How does a small protein grip helices that are largely greasy but dotted with polar and charged groups? It must cover the leucines, isoleucines and valines without stranding their neighbors, which need water or hydrogen-bond partners. That is the problem posed by the target here, an HTH merR-type domain-containing protein from Priestia koreensis.

Target sequence: MYRIGQLAKLSDVSKRTIDYYTQIGLLKTAETTSKFRSYPEHSLERLKLIEHYKQQHMTLKEIRKQLEMFDDDTIAEGNVLEKVNQIQAQIEGLEKEVLELQPLLKKLDENQLQLLTKQLSAKGMSLVHIIAMISEGSLML

Starting binder, a 76-residue helical minibinder: SREERVRRQQRALREAEERARRRVSGEVGEILVLLIRLLQFLVGMFVQLGLEMPEELIREVERAIRIIERRIRRSQ

All structures and binding effects here are computed estimates that only experiments could confirm. Every mutation is in the binder, and each mutant is made from and compared with the current lead, initially the starting design.

What does R71Q do in the binder's third helix?

Result: Predicted binding is about unchanged, so the lead stays. Arg71 hydrogen-bonds to the backbone of target Ser135 and lies against Leu139 and Met140. The shorter glutamine only rests on Ser135, suggesting that arginine's extra contacts are dispensable.

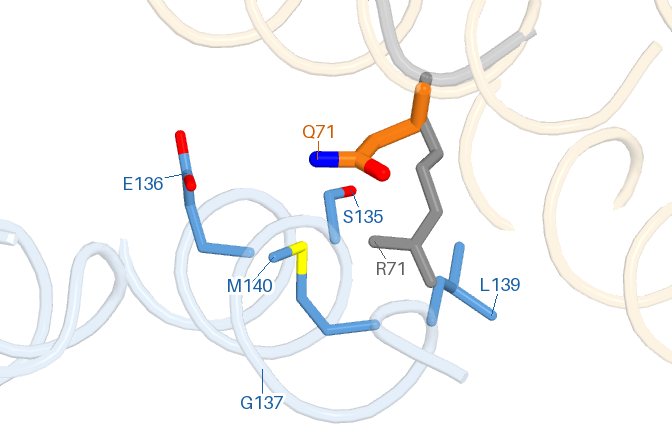
R71Q near target Ser135, Leu139 and Met140, with the old side chain gray, the new one orange and target residues blue. In every panel, a dashed line is a polar contact in that particular model; a bond that most other predictions lack is treated as absent in the text.

How does F46I+L51T+L57F+R71K fare?

Result: The calculation disfavors it, and it is dropped. Loop residue Thr51 gains a hydrogen bond to target Thr117, and Phe57 keeps leucine's partners, but Ile46 loses target Ser121, and Leu49 leaves target Val98 and Gln102. The lost packing may outweigh the new bond.

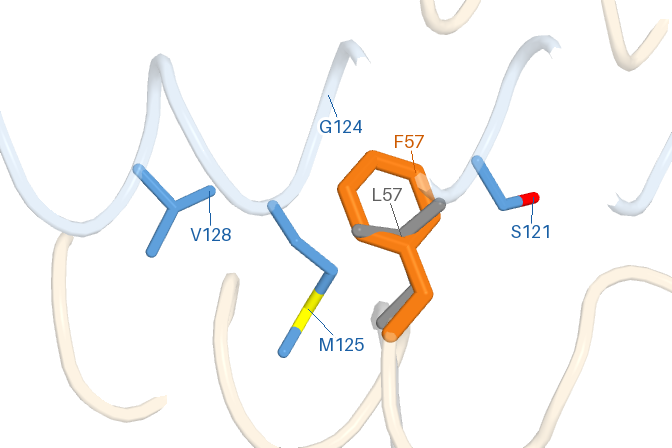
L57F with target Ser121, Gly124, Met125 and Val128.

What about L38I+F41V+Q48E+L49I, all in the second helix?

Result: This mutant is more likely to bind, by the model, and becomes the current lead. Where Leu38 met only target Ile91, Ile38 also reaches Ile87, Gln88 and Ile131. Positions 41, 48 and 49 keep their partners, while binder Met45 adds target Ile91, Leu94 and Glu95. Compact, branched side chains may let the helix seat more closely, though no single mutation can be credited.

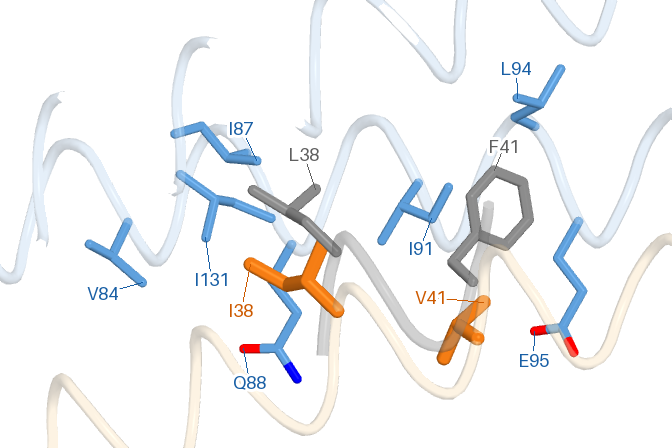
L38I+F41V among target Ile87, Gln88, Ile91, Glu95 and Ile131.

What follows from L32F+L39F+F46D+E48L in the same helix?

Result: Predicted binding diminishes sharply, and the mutant is discarded. No reliable complex emerges. One suspect is Asp46, which puts a charge where phenylalanine covered target Leu120.

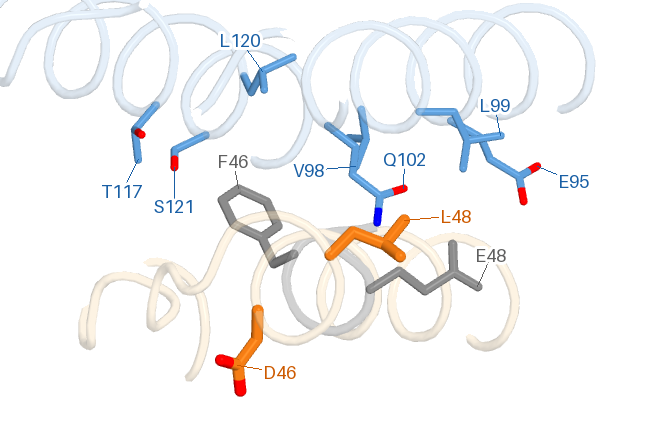
E48L+F46D near target Gln102 and Leu120.

How does E30D+F46M+I49L+R63L compare?

Result: The calculation has no real preference, so the lead holds. Met46 still covers target Leu120 and Leu49 adds target Leu99, while Leu63 gives up arginine's salt bridge to target Glu45. The gains and losses may cancel.

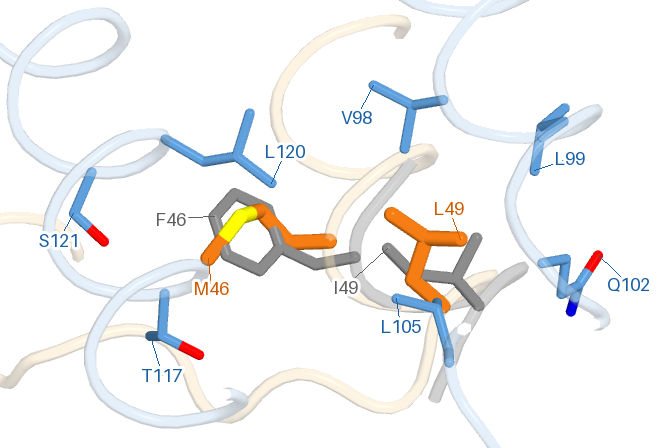
I49L+F46M with target Val98, Leu99, Gln102, Leu105 and Leu120.

Does I31V, which removes one carbon in the second helix, matter?

Result: The mutant is about as likely to bind, by the model, and is not kept. Valine meets the same target Val80, Leu81 and Leu139, so either branched side chain seems adequate.

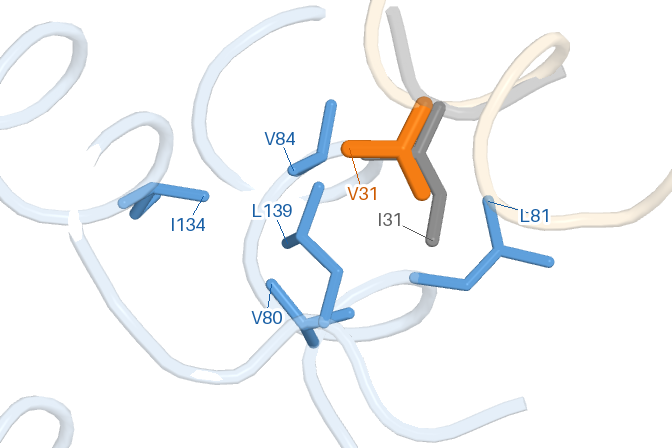
I31V beside target Val80, Leu81 and Leu139.

And E30V, one position earlier?

Result: It is strongly disfavored by the calculation and set aside. Glu30 only grazes target Leu81. Val30 rests on target Val84 and makes a backbone hydrogen bond to Gln66, while binder Ile31 loses target Val80 and Leu81. An added greasy spot may encourage a different, poorer docking.

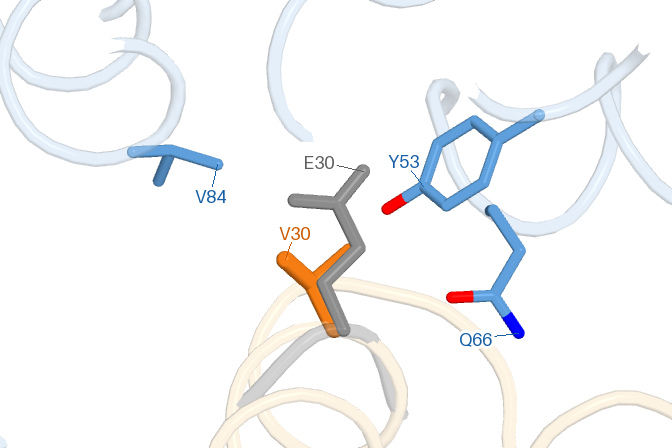
E30V with target Tyr53, Gln66 and Val84, the old binder laid onto the new pose.

What comes of V28I+F46W+E60D+I68M?

Result: Predicted binding stays level, as does the lead. Trp46 spreads from target Leu120 onto Thr117 and Ser121. The shorter Asp60 hydrogen-bonds to target His129 but loses both the salt bridge to target Lys48 and an unfavorable approach to target Glu45, perhaps an even trade.

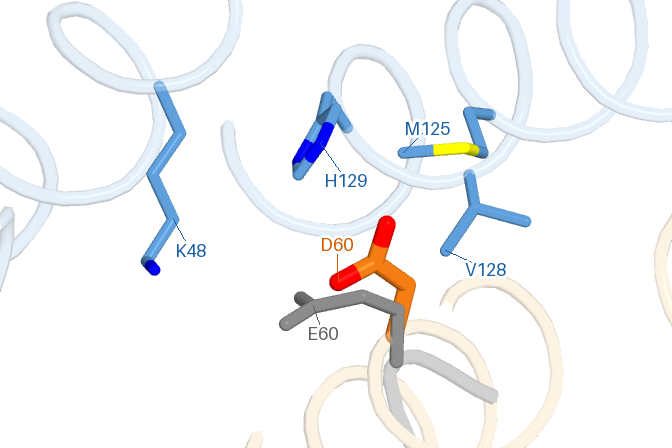
E60D near target Lys48, Met125 and His129.

What does R37Q bring to the second helix?

Result: It is neither favored nor disfavored by the calculation, and is not adopted. Arg37 has no lasting partner, whereas Gln37 hydrogen-bonds to target Gln88. That bond may simply replace ones made with water.

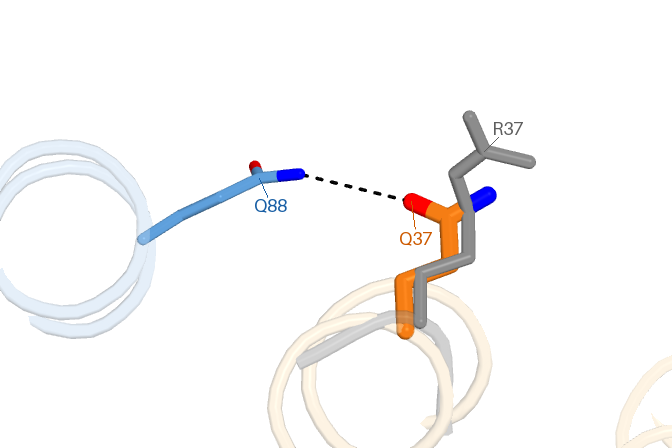
R37Q beside target Gln88.

How does the binder take E30S+L35I+E56Y+R71L?

Result: It is far less likely to bind, by the model, and the lead stands. Ile35 keeps target Ile131 but loses Val84 and Ile134, and Leu71 cannot repeat arginine's hydrogen bond, made in this lead to the backbone of target Leu139. Tyr56 stays on target Met125, and Ser30 finds no partner. These contacts do not clearly explain so large a drop.

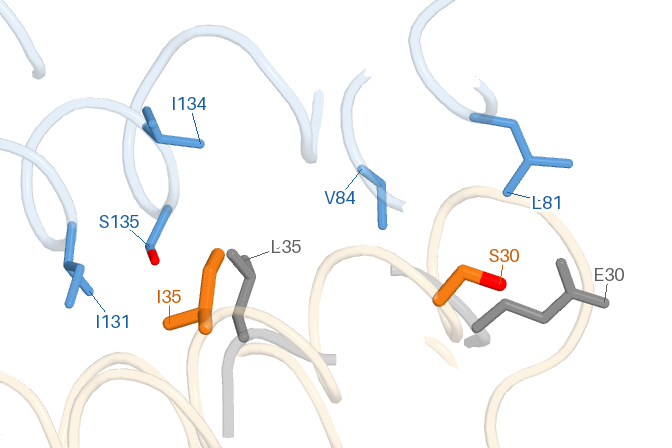
L35I+E30S near target Leu81, Val84, Ile131 and Ile134.

What is the effect of L32F+A64Y+R71V+R74H?

Result: The set is predicted to diminish binding and is rejected. Tyr64 reaches much further than alanine, covering target Ile131 and Ala132 and hydrogen-bonding to Ser135. However, Phe32 moves off target Leu139, and neither Val71 nor His74 holds any contact. That end of the interface probably loosens.

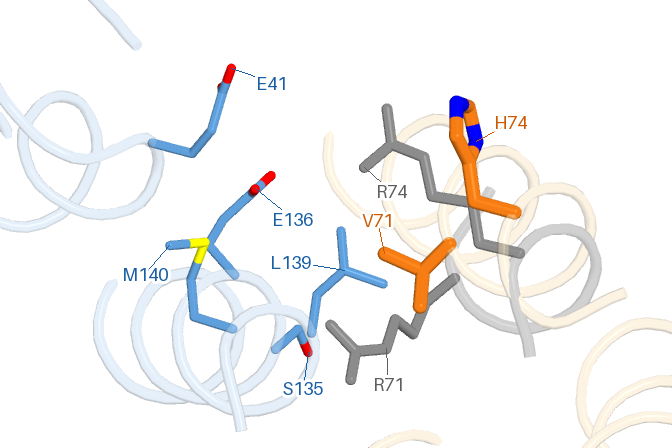
R71V+R74H near target Glu41, Leu139 and Met140.

What happens with L35N, an amide for a hydrocarbon in the second helix?

Result: Predicted binding hardly moves, and the lead is retained. Asn35 gives up target Val84 and Ile134, keeps Ile131 and hydrogen-bonds to Ser135. Finding a polar partner plausibly makes up for the lost packing.

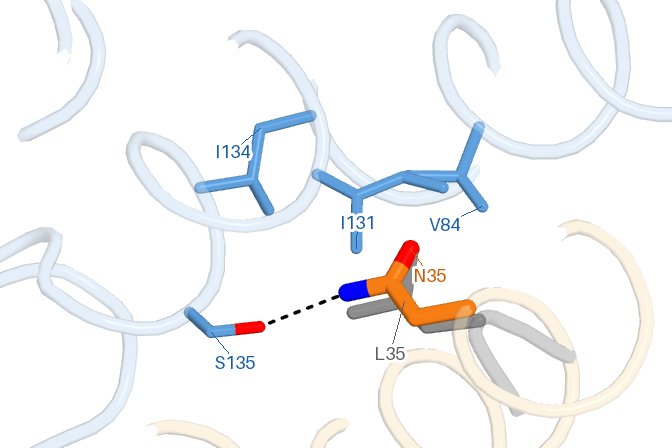
L35N with target Val84, Ile131, Ile134 and Ser135.

What does the combination E18R+L35N+R37Q+R71F do?

Result: It is predicted to boost binding and becomes the current lead. Asn35 and Gln37 repeat their hydrogen bonds, and Arg18, in the first helix, has no stable target contact. Phe71 trades arginine's hydrogen bond for packing against target Gly137 and Met140, and binder Val28 and Ile31 also gain Met140. Since L35N and R37Q were each neutral alone, this nonpolar cluster is an appealing explanation, but R71F is not tested separately.

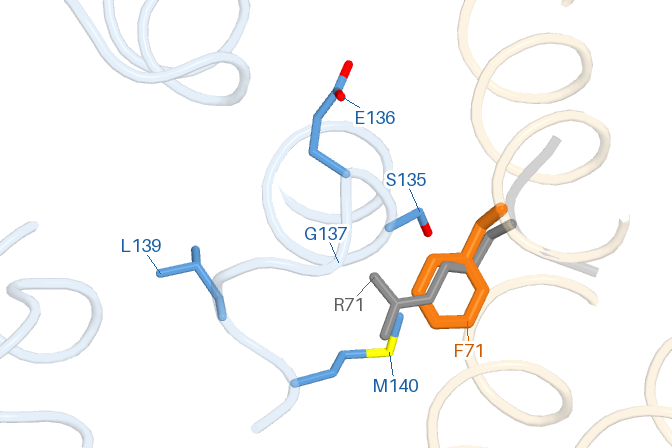
R71F by target Gly137, Leu139 and Met140.

Where does F46M+L57R+R63K+R74M lead?

Result: The calculation heavily disfavors it, finding no dependable docking, and it is abandoned. Met46 appeared in an earlier neutral mutant, so suspicion falls more on Arg57, a charge where leucine lay against target Met125.

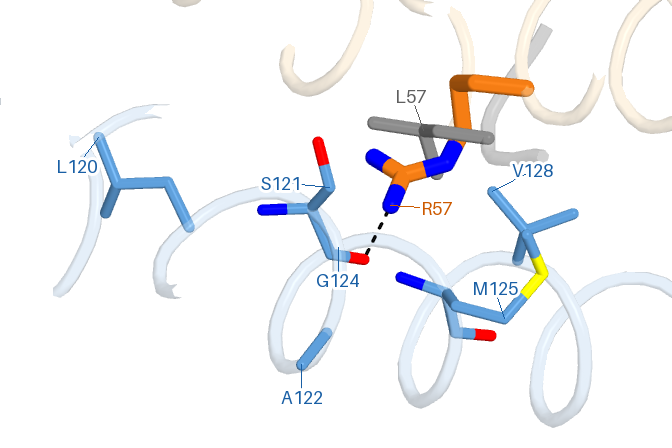
L57R among target Ser121, Gly124, Met125 and Val128.

What about E56R, a charge reversal in the third helix?

Result: This mutant is much less likely to bind, by the model, and is not carried forward. Glu56 lies against target Met125, and with arginine no convincing complex forms. That one contact does not explain the loss, though the altered charge may contribute.

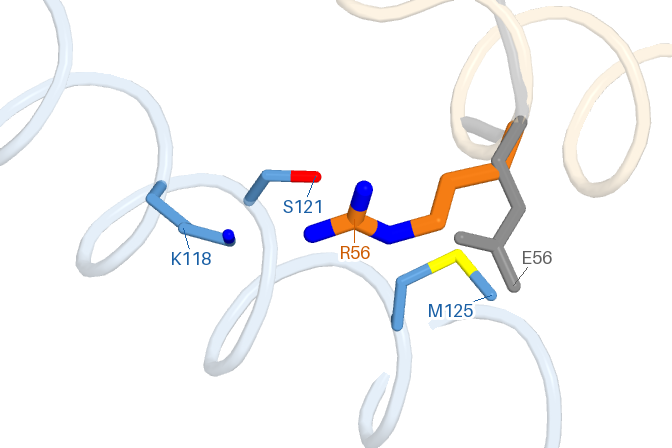
E56R near target Lys118, Ser121 and Met125, the mutant laid onto the earlier design's pose.

How does Q37E+L39F+E48Q+E56Y turn out?

Result: Predicted binding falls steeply, leaving the lead in place. Gln48 should remove a repulsion with target Glu95, yet no trustworthy pose is found. Phe39 might crowd target Val128 and Ile131, where leucine fits. Both L39F and E56Y also appeared in earlier strongly disfavored mutants, so blame is uncertain.

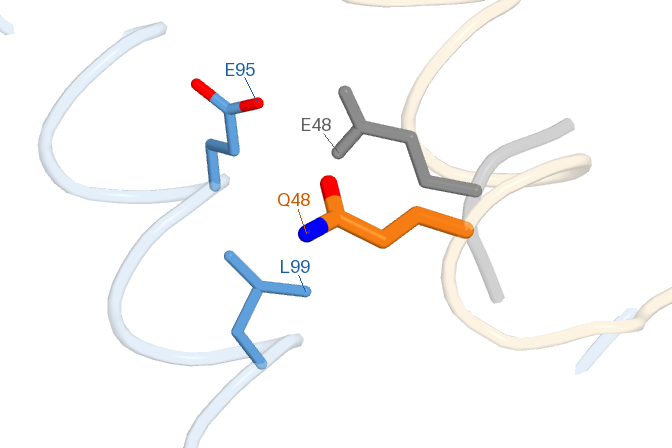
E48Q near target Glu95 and Leu99.

What does E30D+L32K+F46Y+E48G do to the second helix?

Result: It is predicted to diminish binding greatly and is passed over. The binder shifts: Tyr46 leaves target Leu120 for Thr117 and Ser121, Gly48 loses the backbone hydrogen bond to target Gln102, and Ile31 slips off target Val80 and Leu81. Asp30 and Lys32 find no partners. Glycine's flexibility may unsettle the helix.

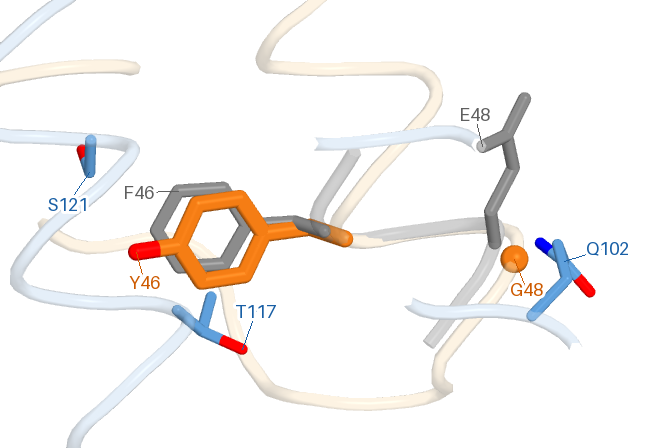
F46Y+E48G with target Gln102, Thr117 and Ser121, the old binder laid onto the new pose.

What does R63Q change in the third helix?

Result: The calculation favors it, and it becomes the current lead. Arg63 forms a salt bridge with target Glu45 but sits near the like charge of target Lys48. Gln63 scarcely meets either, and binder Leu57 regains target Gly124. A neutral polar group may suit this mixed-charge patch. Leu63 also removed the charge without a gain, but it is nonpolar and came with other mutations.

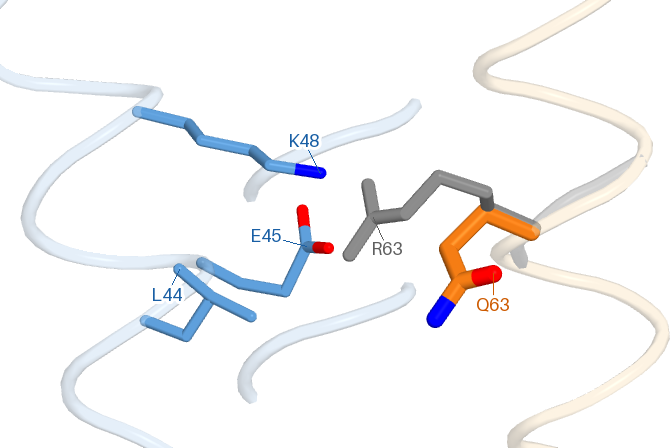
R63Q with target Leu44, Glu45 and Lys48.

That mutant is the best overall, confidently modelled and far more likely to bind than the start, by the model. It carries E18R+L35N+R37Q+L38I+F41V+Q48E+L49I+R63Q+R71F.

Final binder: SREERVRRQQRALREAERRARRRVSGEVGEILVLNIQILQVLVGMFVEIGLEMPEELIREVEQAIRIIERFIRRSQ

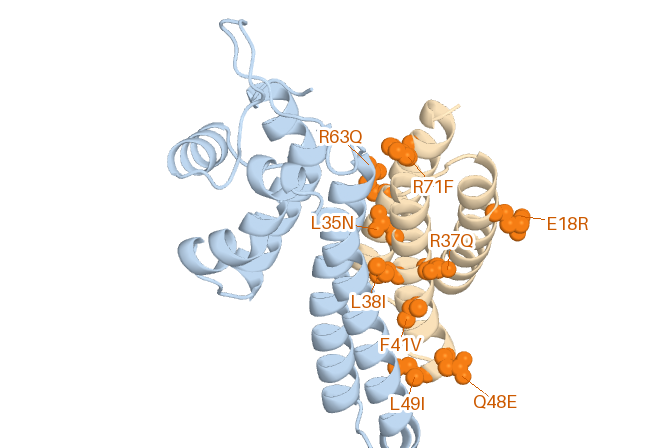
The final complex, with the target pale blue, the binder pale orange and side chains that differ from the start as orange spheres.

So what does this target want? The predictions favor a nonpolar stripe along the binder's second helix: isoleucine or valine at 31 against target Val80 and Leu81, compact branched residues at 38 and 41 around target Ile91, and leucine at 39 against target Ile131. Leu42, Met45 and Ile49 continue the stripe toward target Val98 and Leu105, with a sizable hydrophobe at 46 over target Leu120. On the third helix, the favored design sets Leu57 against target Met125 and Phe71 against target Met140.

At the margins, the predictions accept amides at binder positions 35 and 37, paired with target Ser135 and Gln88, and prefer glutamine to arginine at 63. They advise against valine at 30 and arginine at 56 and, less certainly because these came in combinations, against charges at 46 or 57, phenylalanine at 39 and glycine at 48. An extra hydrogen bond alone brings no predicted gain.